Target, a DUF1934 domain-containing protein from Listeriaceae (possibly a single domain): MSNKEKTPVQLRLRTISKQEMEEECTEMAASGVFYLDHTTGSRYLHYEEEQEAGVIRTVLKITDQEVLLMRSGAVNMRMHFFRERKRSTISVDYGAGKLMMESELLNIEEAYVQDEVFSGKIEFQYELLDRGVNIGLFDVSMILEEDKE

Starting design, a 94-residue minibinder: MSYEELSKEFAPLDKFIEKVLKKYGWKIFSKEKARLIKKYLSKARELNEELDELYRKGESEEVISKVEKKFIFYMYLLMQVMFGSYVITSEEEQ

Backbone model:
Amino acid sequence: MSNKEKTPVQLRLRTISKQEMEEECTEMAASGVFYLDHTTGSRYLHYEEEQEAGVIRTVLKITDQEVLLMRSGAVNMRMHFFRERKRSTISVDYGAGKLMMESELLNIEEAYVQDEVFSGKIEFQYELLDRGVNIGLFDVSMILEEDKE
Amino acid sequence: MSYEELSKEFAPLDKFIEKVLKKYGWKIFSKEKARLIKKYLSKARELNEELDELYRKGESEEVISKVEKKFIFYMYLLMQVMFGSYVITSEEEQ
């Protein structure tokens, strides 16, 4: 894979999480790399959160059929969505325990602009389910801006 | 899902977070992330205690189900914030 195909980015991520009258908003910022795999057409976002004691690494893969988010290290998180409306799995394995839930992707929108600098926006909405019961609705917004030094 | 299954899912998470805090303290998190972890952990603990009471009282499935959904919601939020804020290496987790 050519280094010229990989774009360093600053990521701003916002999640709005809703259940009935409950609503929570979280935000974070991270450094990452965005690229397109020309062989498969897959879009990849790799990003890292630096902490005093370590680094959290996340990979987001987007195709015409699915969205996959994986976090790895001492904690392994996997969020798998299908563009076709059907149930899929969210799992977290943090060593001392494991959590598994179901999810369903409701929509995803992507927009990428390459002018003088690269910018991008990835937004998706999913439902979270546990044993067939709807737990909540989650709106994820990712804004990417080319990280030029 | 039964209360026992939910408690078995939450107890290891609660213990894991306490272990992290005992070893590293709150200072390893930003002010905002620490605030969210405290909020979601406190809420999940309260809901767990509420579920225990509801089951002991023999409350209806409808009443219990509403609290169970809220418990799962905050457990998920706690997991998302906790595991997006700090990574403990596997060597230190042993």

The site lies mostly on the target's strands. Binder helix 3 covers a hydrophobic patch including target Ile90, Val92, Leu128 and Phe138. Helix 1 lies against the target's Tyr94 loop, and helix 2 faces target Glu24. All structures and binding changes here are computed, not measured.

## Mutant 1

Following Met1 to Phe, Phe16 to Met, Lys39 to Phe and Phe83 to His, the complex is predicted to be less stable. Phe1 finds target Arg131, but Phe39 cannot keep lysine's salt bridge to target Glu24. Met16 and His83 only graze the target where the phenylalanines rested against its Tyr94. The swaps are not kept.

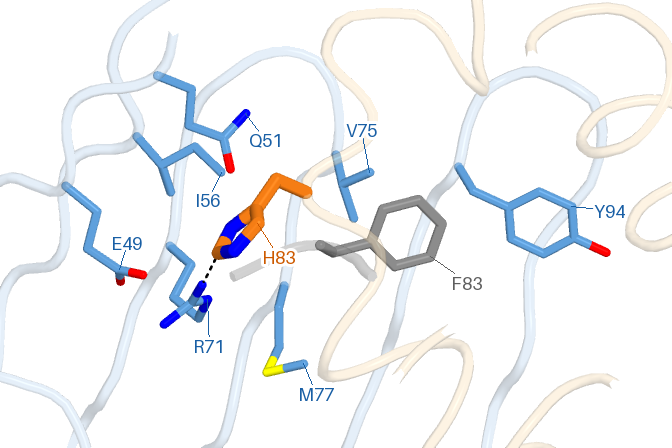
Phe83 to His near target Arg71, Val75 and Tyr94, with the old side chain gray, the new one orange and target residues blue. Only one of the repeated predictions is pictured each time, with dashes for its possible hydrogen bonds; a bond that most other predictions lack is treated as absent in the text.

## Mutant 2

Status of Tyr40 to Gln and Phe73 to Met: predicted affinity greatly diminished versus the starting design. Gln40, in helix 2, loses tyrosine's hydrogen bond and packing with target Glu24. Met73, in helix 3, keeps most of the ring's neighbours except target Lys18, and the binder repositions. Either lost ring could be responsible.

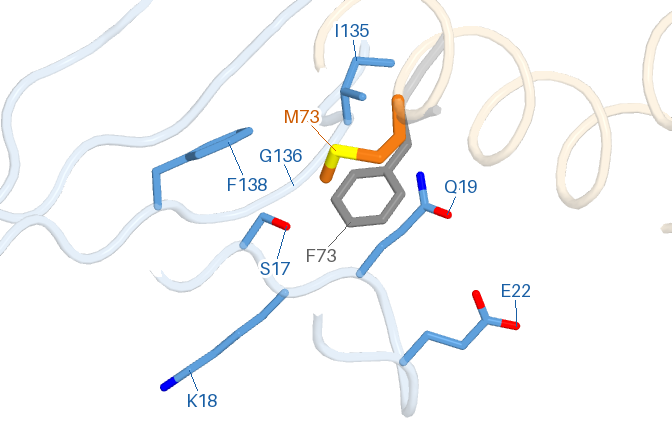
Phe73 to Met beside target Ser17, Lys18, Gln19 and Phe138.

## Mutant 3

With Glu9 to Asp, Leu13 to Phe, Met79 to Gln and Phe83 to Ile, the binder may well bind less avidly, by prediction. The shorter Asp9 loses the salt bridge to target Arg131, and polar Gln79 leaves hydrophobic target Val92. Phe13 and Ile83 give up backbone hydrogen bonds to target Tyr94 and Arg71, respectively. The binder also moves, and the starting design stands.

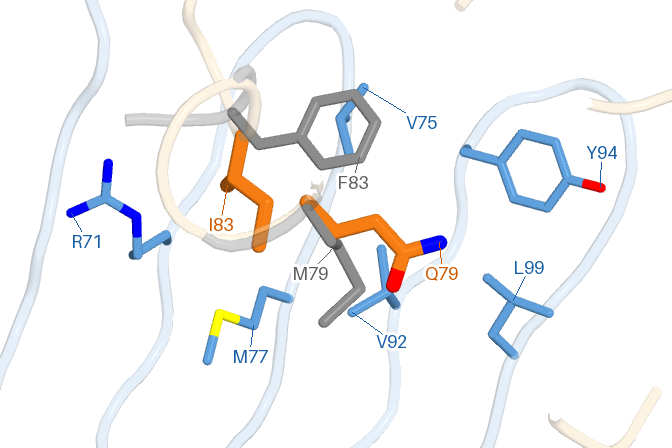
Phe83 to Ile and Met79 to Gln near target Val75, Val92 and Leu99.

## Mutant 4

The Pro12 to Lys, Thr89 to Lys variant probably binds better, as modelled. Lys12, like proline, only brushes the target's Tyr94 loop, and Lys89 grazes target Glu27, so their contacts explain little. Replacing proline may relax helix 1: nearby, binder Met1 gains backbone hydrogen bonds to target Asp130 and Arg131, and Glu9 bonds to the backbone of target Lys98. This becomes the best design so far.

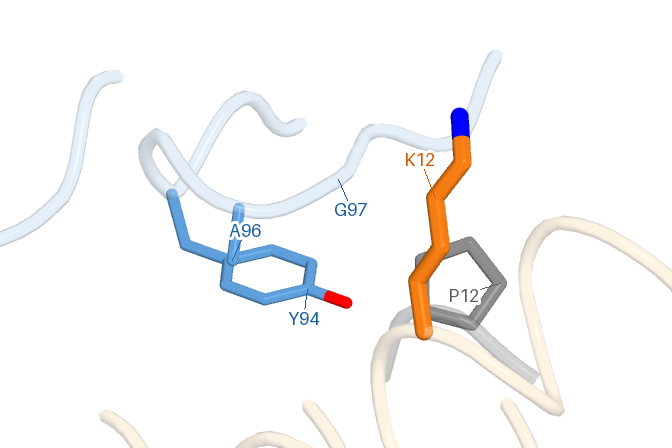
Pro12 to Lys beside target Tyr94, Ala96 and Gly97.

## Mutant 5

Following Tyr3 to Phe, Leu6 to Phe, Glu9 to Arg and Phe29 to Gln, the modelled complex is less stable. Phe3 stays peripheral and Phe6 meets target Asp130. Arg9 abandons target Lys98, possibly through charge repulsion, for Tyr94 and Leu99, while Gln29 loses the ring's contact with target Glu52. Mutant 4 remains the reference.

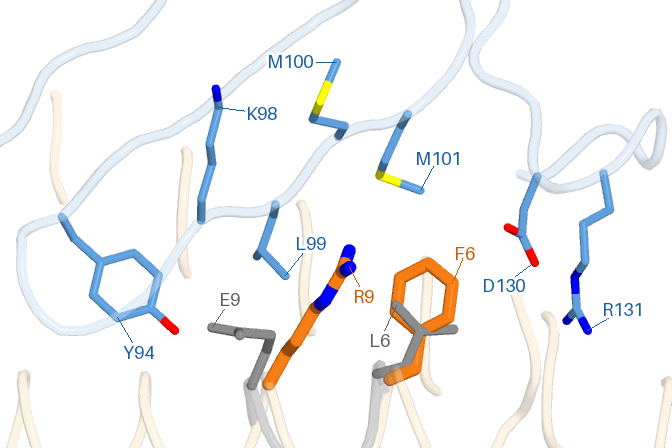
Glu9 to Arg and Leu6 to Phe near target Lys98, Leu99 and Asp130.

## Mutant 6

Status of Phe83 to Leu and Tyr86 to His: computed affinity diminished versus the best design so far. Leu83, in helix 3, still touches target Val75 but loses Tyr94 and the backbone hydrogen bond to Arg71. In the adjoining loop, His86 trades target Thr26 and Glu27 for Ala74. The binder settles differently, perhaps because smaller side chains brace it less well.

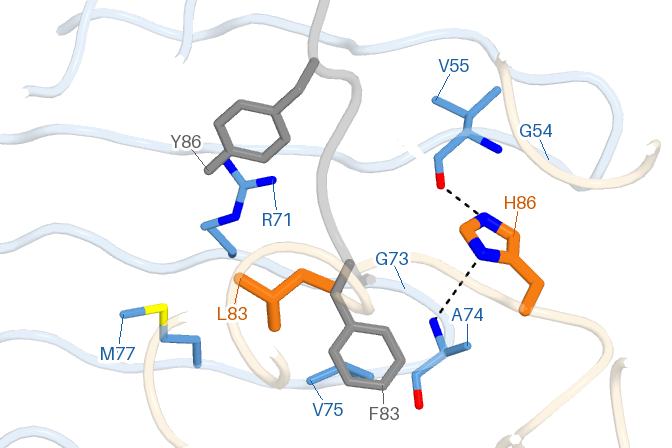
Phe83 to Leu and Tyr86 to His near target Arg71, Ala74 and Val75.

## Mutant 7

With Met1 to Phe and Phe16 to Ile, the binder is expected to bind less avidly. The swapped residues' contacts do not show why: Phe1 adds target Leu99 and Met100, and Ile16 retains target Tyr94 and Ala96. Binder Leu13 loses its backbone hydrogen bond to Tyr94 while Glu9 bonds there instead, suggesting that helix 1 sits differently.

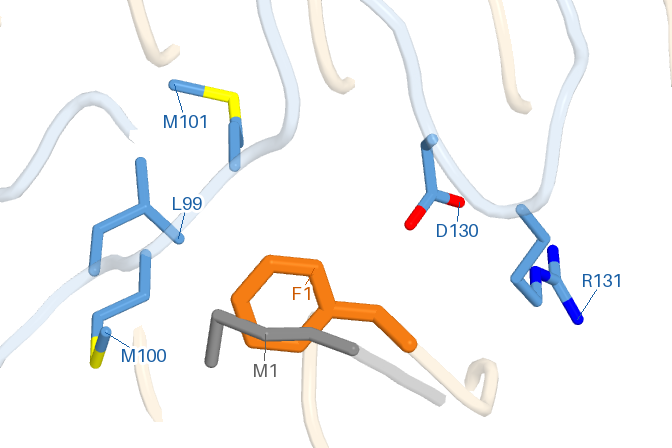
Met1 to Phe beside target Leu99, Met100, Asp130 and Arg131.

## Mutant 8

The Ile28 to Val, Lys39 to Arg, Lys69 to Arg, Phe83 to Tyr variant probably binds worse, as computed. Arg39 and Arg69 preserve the salt bridges to target Glu24 and Glu20. The smaller Val28 loses target Glu52, and Tyr83 loses target Tyr94 and the Arg71 hydrogen bond. Those losses seem likelier causes than the arginines.

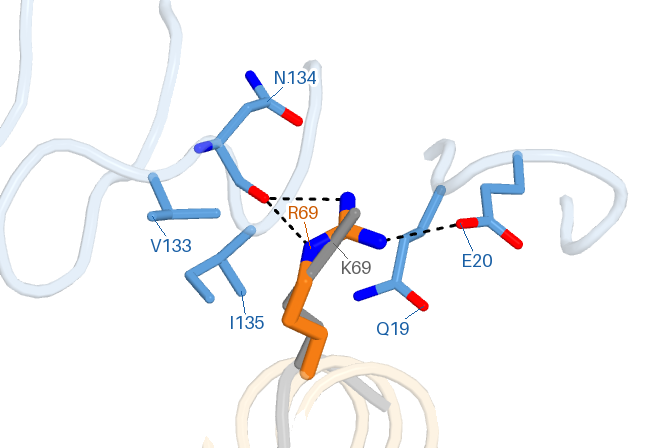
Lys69 to Arg beside target Gln19, Glu20, Val133 and Ile135.

## Mutant 9

Following Phe16 to Gln, Tyr40 to Leu, Tyr76 to Trp and Ser85 to Pro, the predicted complex is much less stable. Gln16 leaves target Tyr94, and Leu40 has no hydroxyl to offer target Glu24. Trp76 covers more of the hydrophobic patch but drops the hydrogen bond to target Tyr126. Pro85 exchanges hydrogen bonds for contact with target Leu13 and Met28. No swap can be singled out.

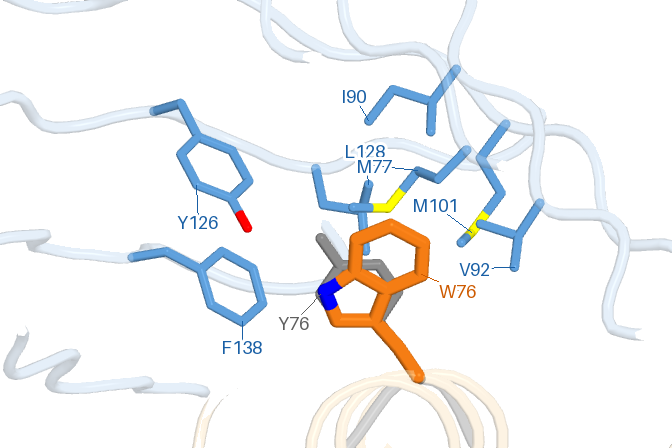
Tyr76 to Trp among target Ile90, Val92, Tyr126 and Phe138.

## Mutant 10

Status of Leu13 to Asn, Phe29 to Arg, Glu68 to Asp and Phe73 to Met: predicted affinity sharply diminished versus the best design so far. Asn13, Arg29 and Asp68 lose hold of target Tyr94, Glu52 and Arg131, respectively. Met73 leaves target Ser17 and Lys18; a flexible chain plausibly covers this strand less well than a flat ring.

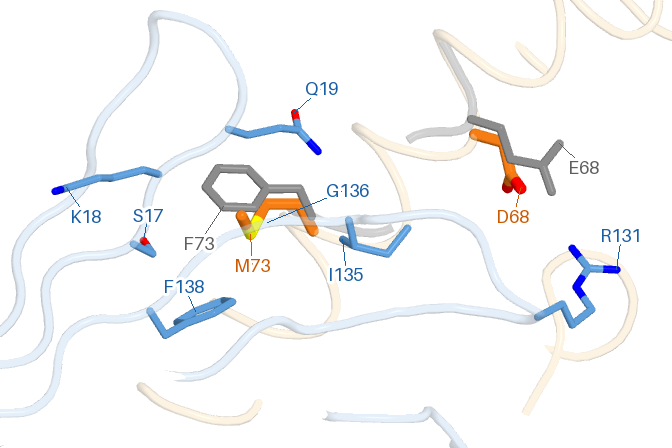
Phe73 to Met and Glu68 to Asp near target Ser17, Lys18, Arg131 and Phe138.

## Mutant 11

With Met1 to Gln, Leu13 to Ser, Phe16 to Lys and Phe73 to His, the binder may well bind far less avidly, by prediction. It cannot be placed reliably, so its new contacts are unknown. Every swap makes a hydrophobic residue more polar, which likely weakens the hold on both target Tyr94 and Phe138.

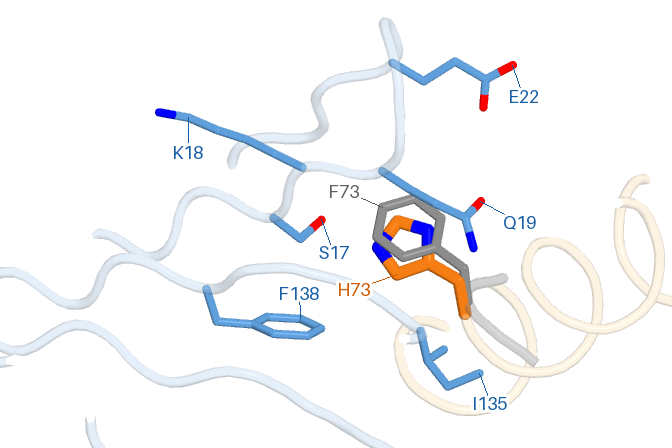
Phe73 to His near target Ser17, Gln19 and Phe138.

## Mutant 12

The Glu68 to Lys, Ser85 to Arg variant probably binds about equally, as modelled. Lys68 turns a like-charge encounter with target Asp130 into a salt bridge but forfeits the bridge to target Arg131, perhaps an even trade. Arg85 keeps the backbone hydrogen bond to target Glu49 and loses serine's bond to Gln51. Neither swap is kept.

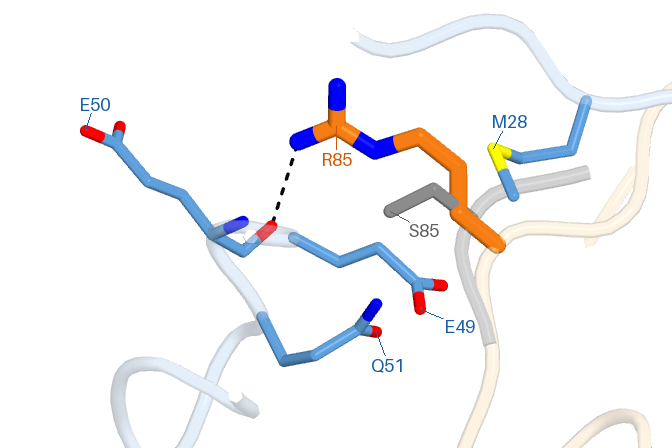
Ser85 to Arg beside target Glu49 and Gln51.

## Mutant 13

Following Glu9 to Ala, Lys69 to Glu, Tyr76 to Trp and Gly84 to Lys, the computed complex is less stable. Trp76 widens its hydrophobic contact and keeps the bond to target Tyr126, while Lys84 touches the target only lightly. Ala9 loses target Lys98, and Glu69 replaces a salt bridge with like charges at target Glu20, which may outweigh any gain.

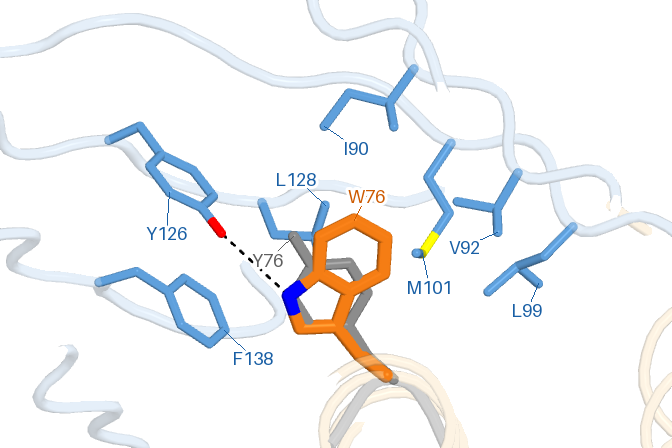
Tyr76 to Trp among target Val92, Met101, Tyr126 and Leu128.

## Mutant 14

Status of Tyr76 to Trp, Ser85 to Pro, Tyr86 to Lys and Glu92 to Ser: predicted affinity improved over the best design so far. Trp76 spreads across the hydrophobic patch while bonding to target Tyr126, and Pro85 rests against target Met28 and Glu49. Lys86 pairs backbones with target Ala29. Ser92 hydrogen-bonds to target Glu24, which glutamate would tend to repel.

Trp76 and Pro85 also occur in mutant 9, so their value appears to depend on the accompanying swaps. All four are carried forward.

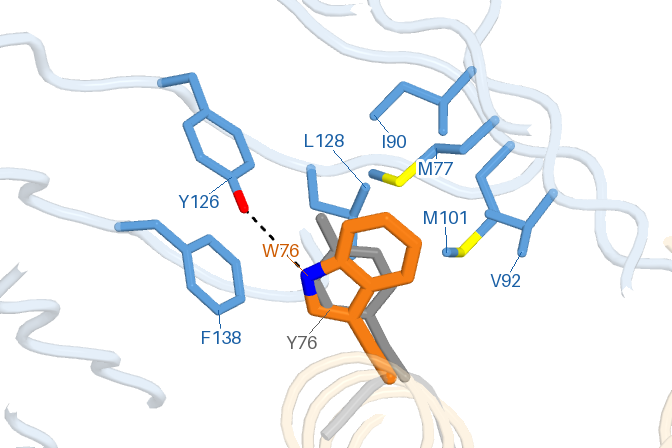
Tyr76 to Trp among target Met77, Ile90, Met101, Tyr126 and Phe138.

## Mutant 15

With Ile28 to Ser and Glu91 to Ser, the binder is expected to bind about as before. Both are loop positions. Ser28 still meets target Glu52, and Ser91 keeps the backbone pairing with target Cys25, which needs no particular side chain. Mutant 14 remains the reference.

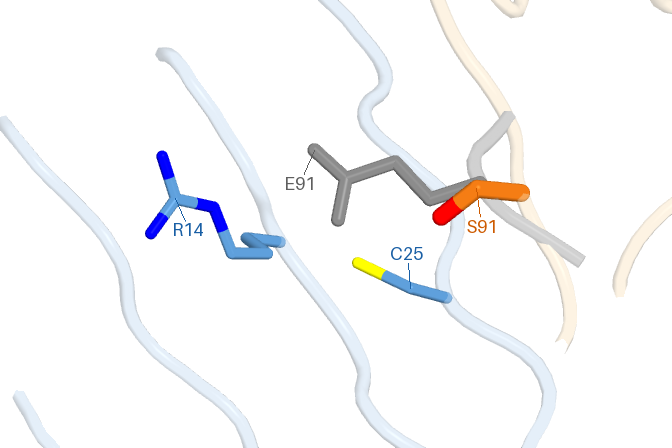
Glu91 to Ser beside target Arg14 and Cys25.

## Mutant 16

The Phe16 to Ala, Lys33 to Leu variant probably binds worse, as computed. Ala16 is too small to reach target Tyr94, and binder Leu13 again loses its hydrogen bond there. Leu33 gives up only a faint contact with target Gln51, making the missing ring the likelier cause.

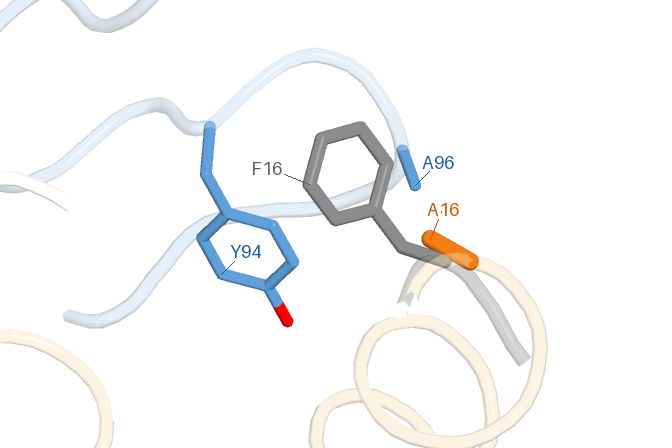
Phe16 to Ala beside target Tyr94 and Ala96.

## Design and site preferences

The best design overall is mutant 14, which includes mutant 4's swaps and is predicted to bind better than the start: MSYEELSKEFAKLDKFIEKVLKKYGWKIFSKEKARLIKKYLSKARELNEELDELYRKGESEEVISKVEKKFIFYMWLLMQVMFGPKVIKSESEQ

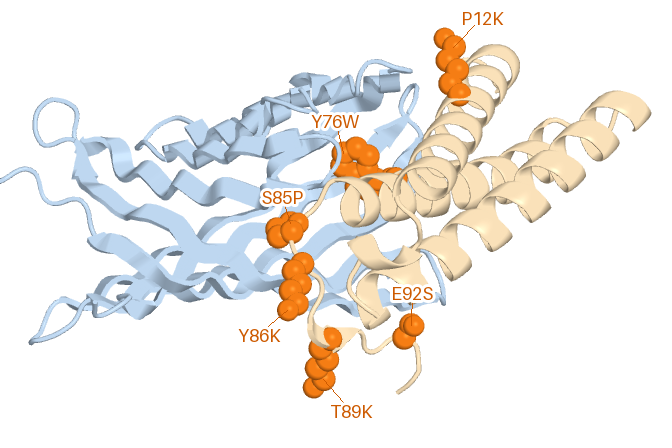
The final complex, target pale blue and binder pale orange, with side chains that differ from the start as orange spheres.

Since swaps always come in groups, preferences at single positions are inferences. The predictions favor a large aromatic at binder position 76, filling the hydrophobic patch while hydrogen-bonding to target Tyr126. They also favor binder Phe73 against target Ser17 to Gln19, and Leu13, Phe16 and Phe83 around target Tyr94. Every mutant replacing one of these last four fares worse, even with another hydrophobic residue.

Along the target's acidic edge, the predictions favor positive side chains at binder 39 and 69, facing Glu24 and Glu20, and Tyr40's hydroxyl on Glu24. The binder's tail pairs with target Cys25, Glu27 and Ala29 through its backbone, and binder 28, 68, 85 and 91 appear to tolerate change. The swaps to avoid are those that shrink the anchoring rings, make the hydrophobic contacts polar or put an acid opposite target Glu20.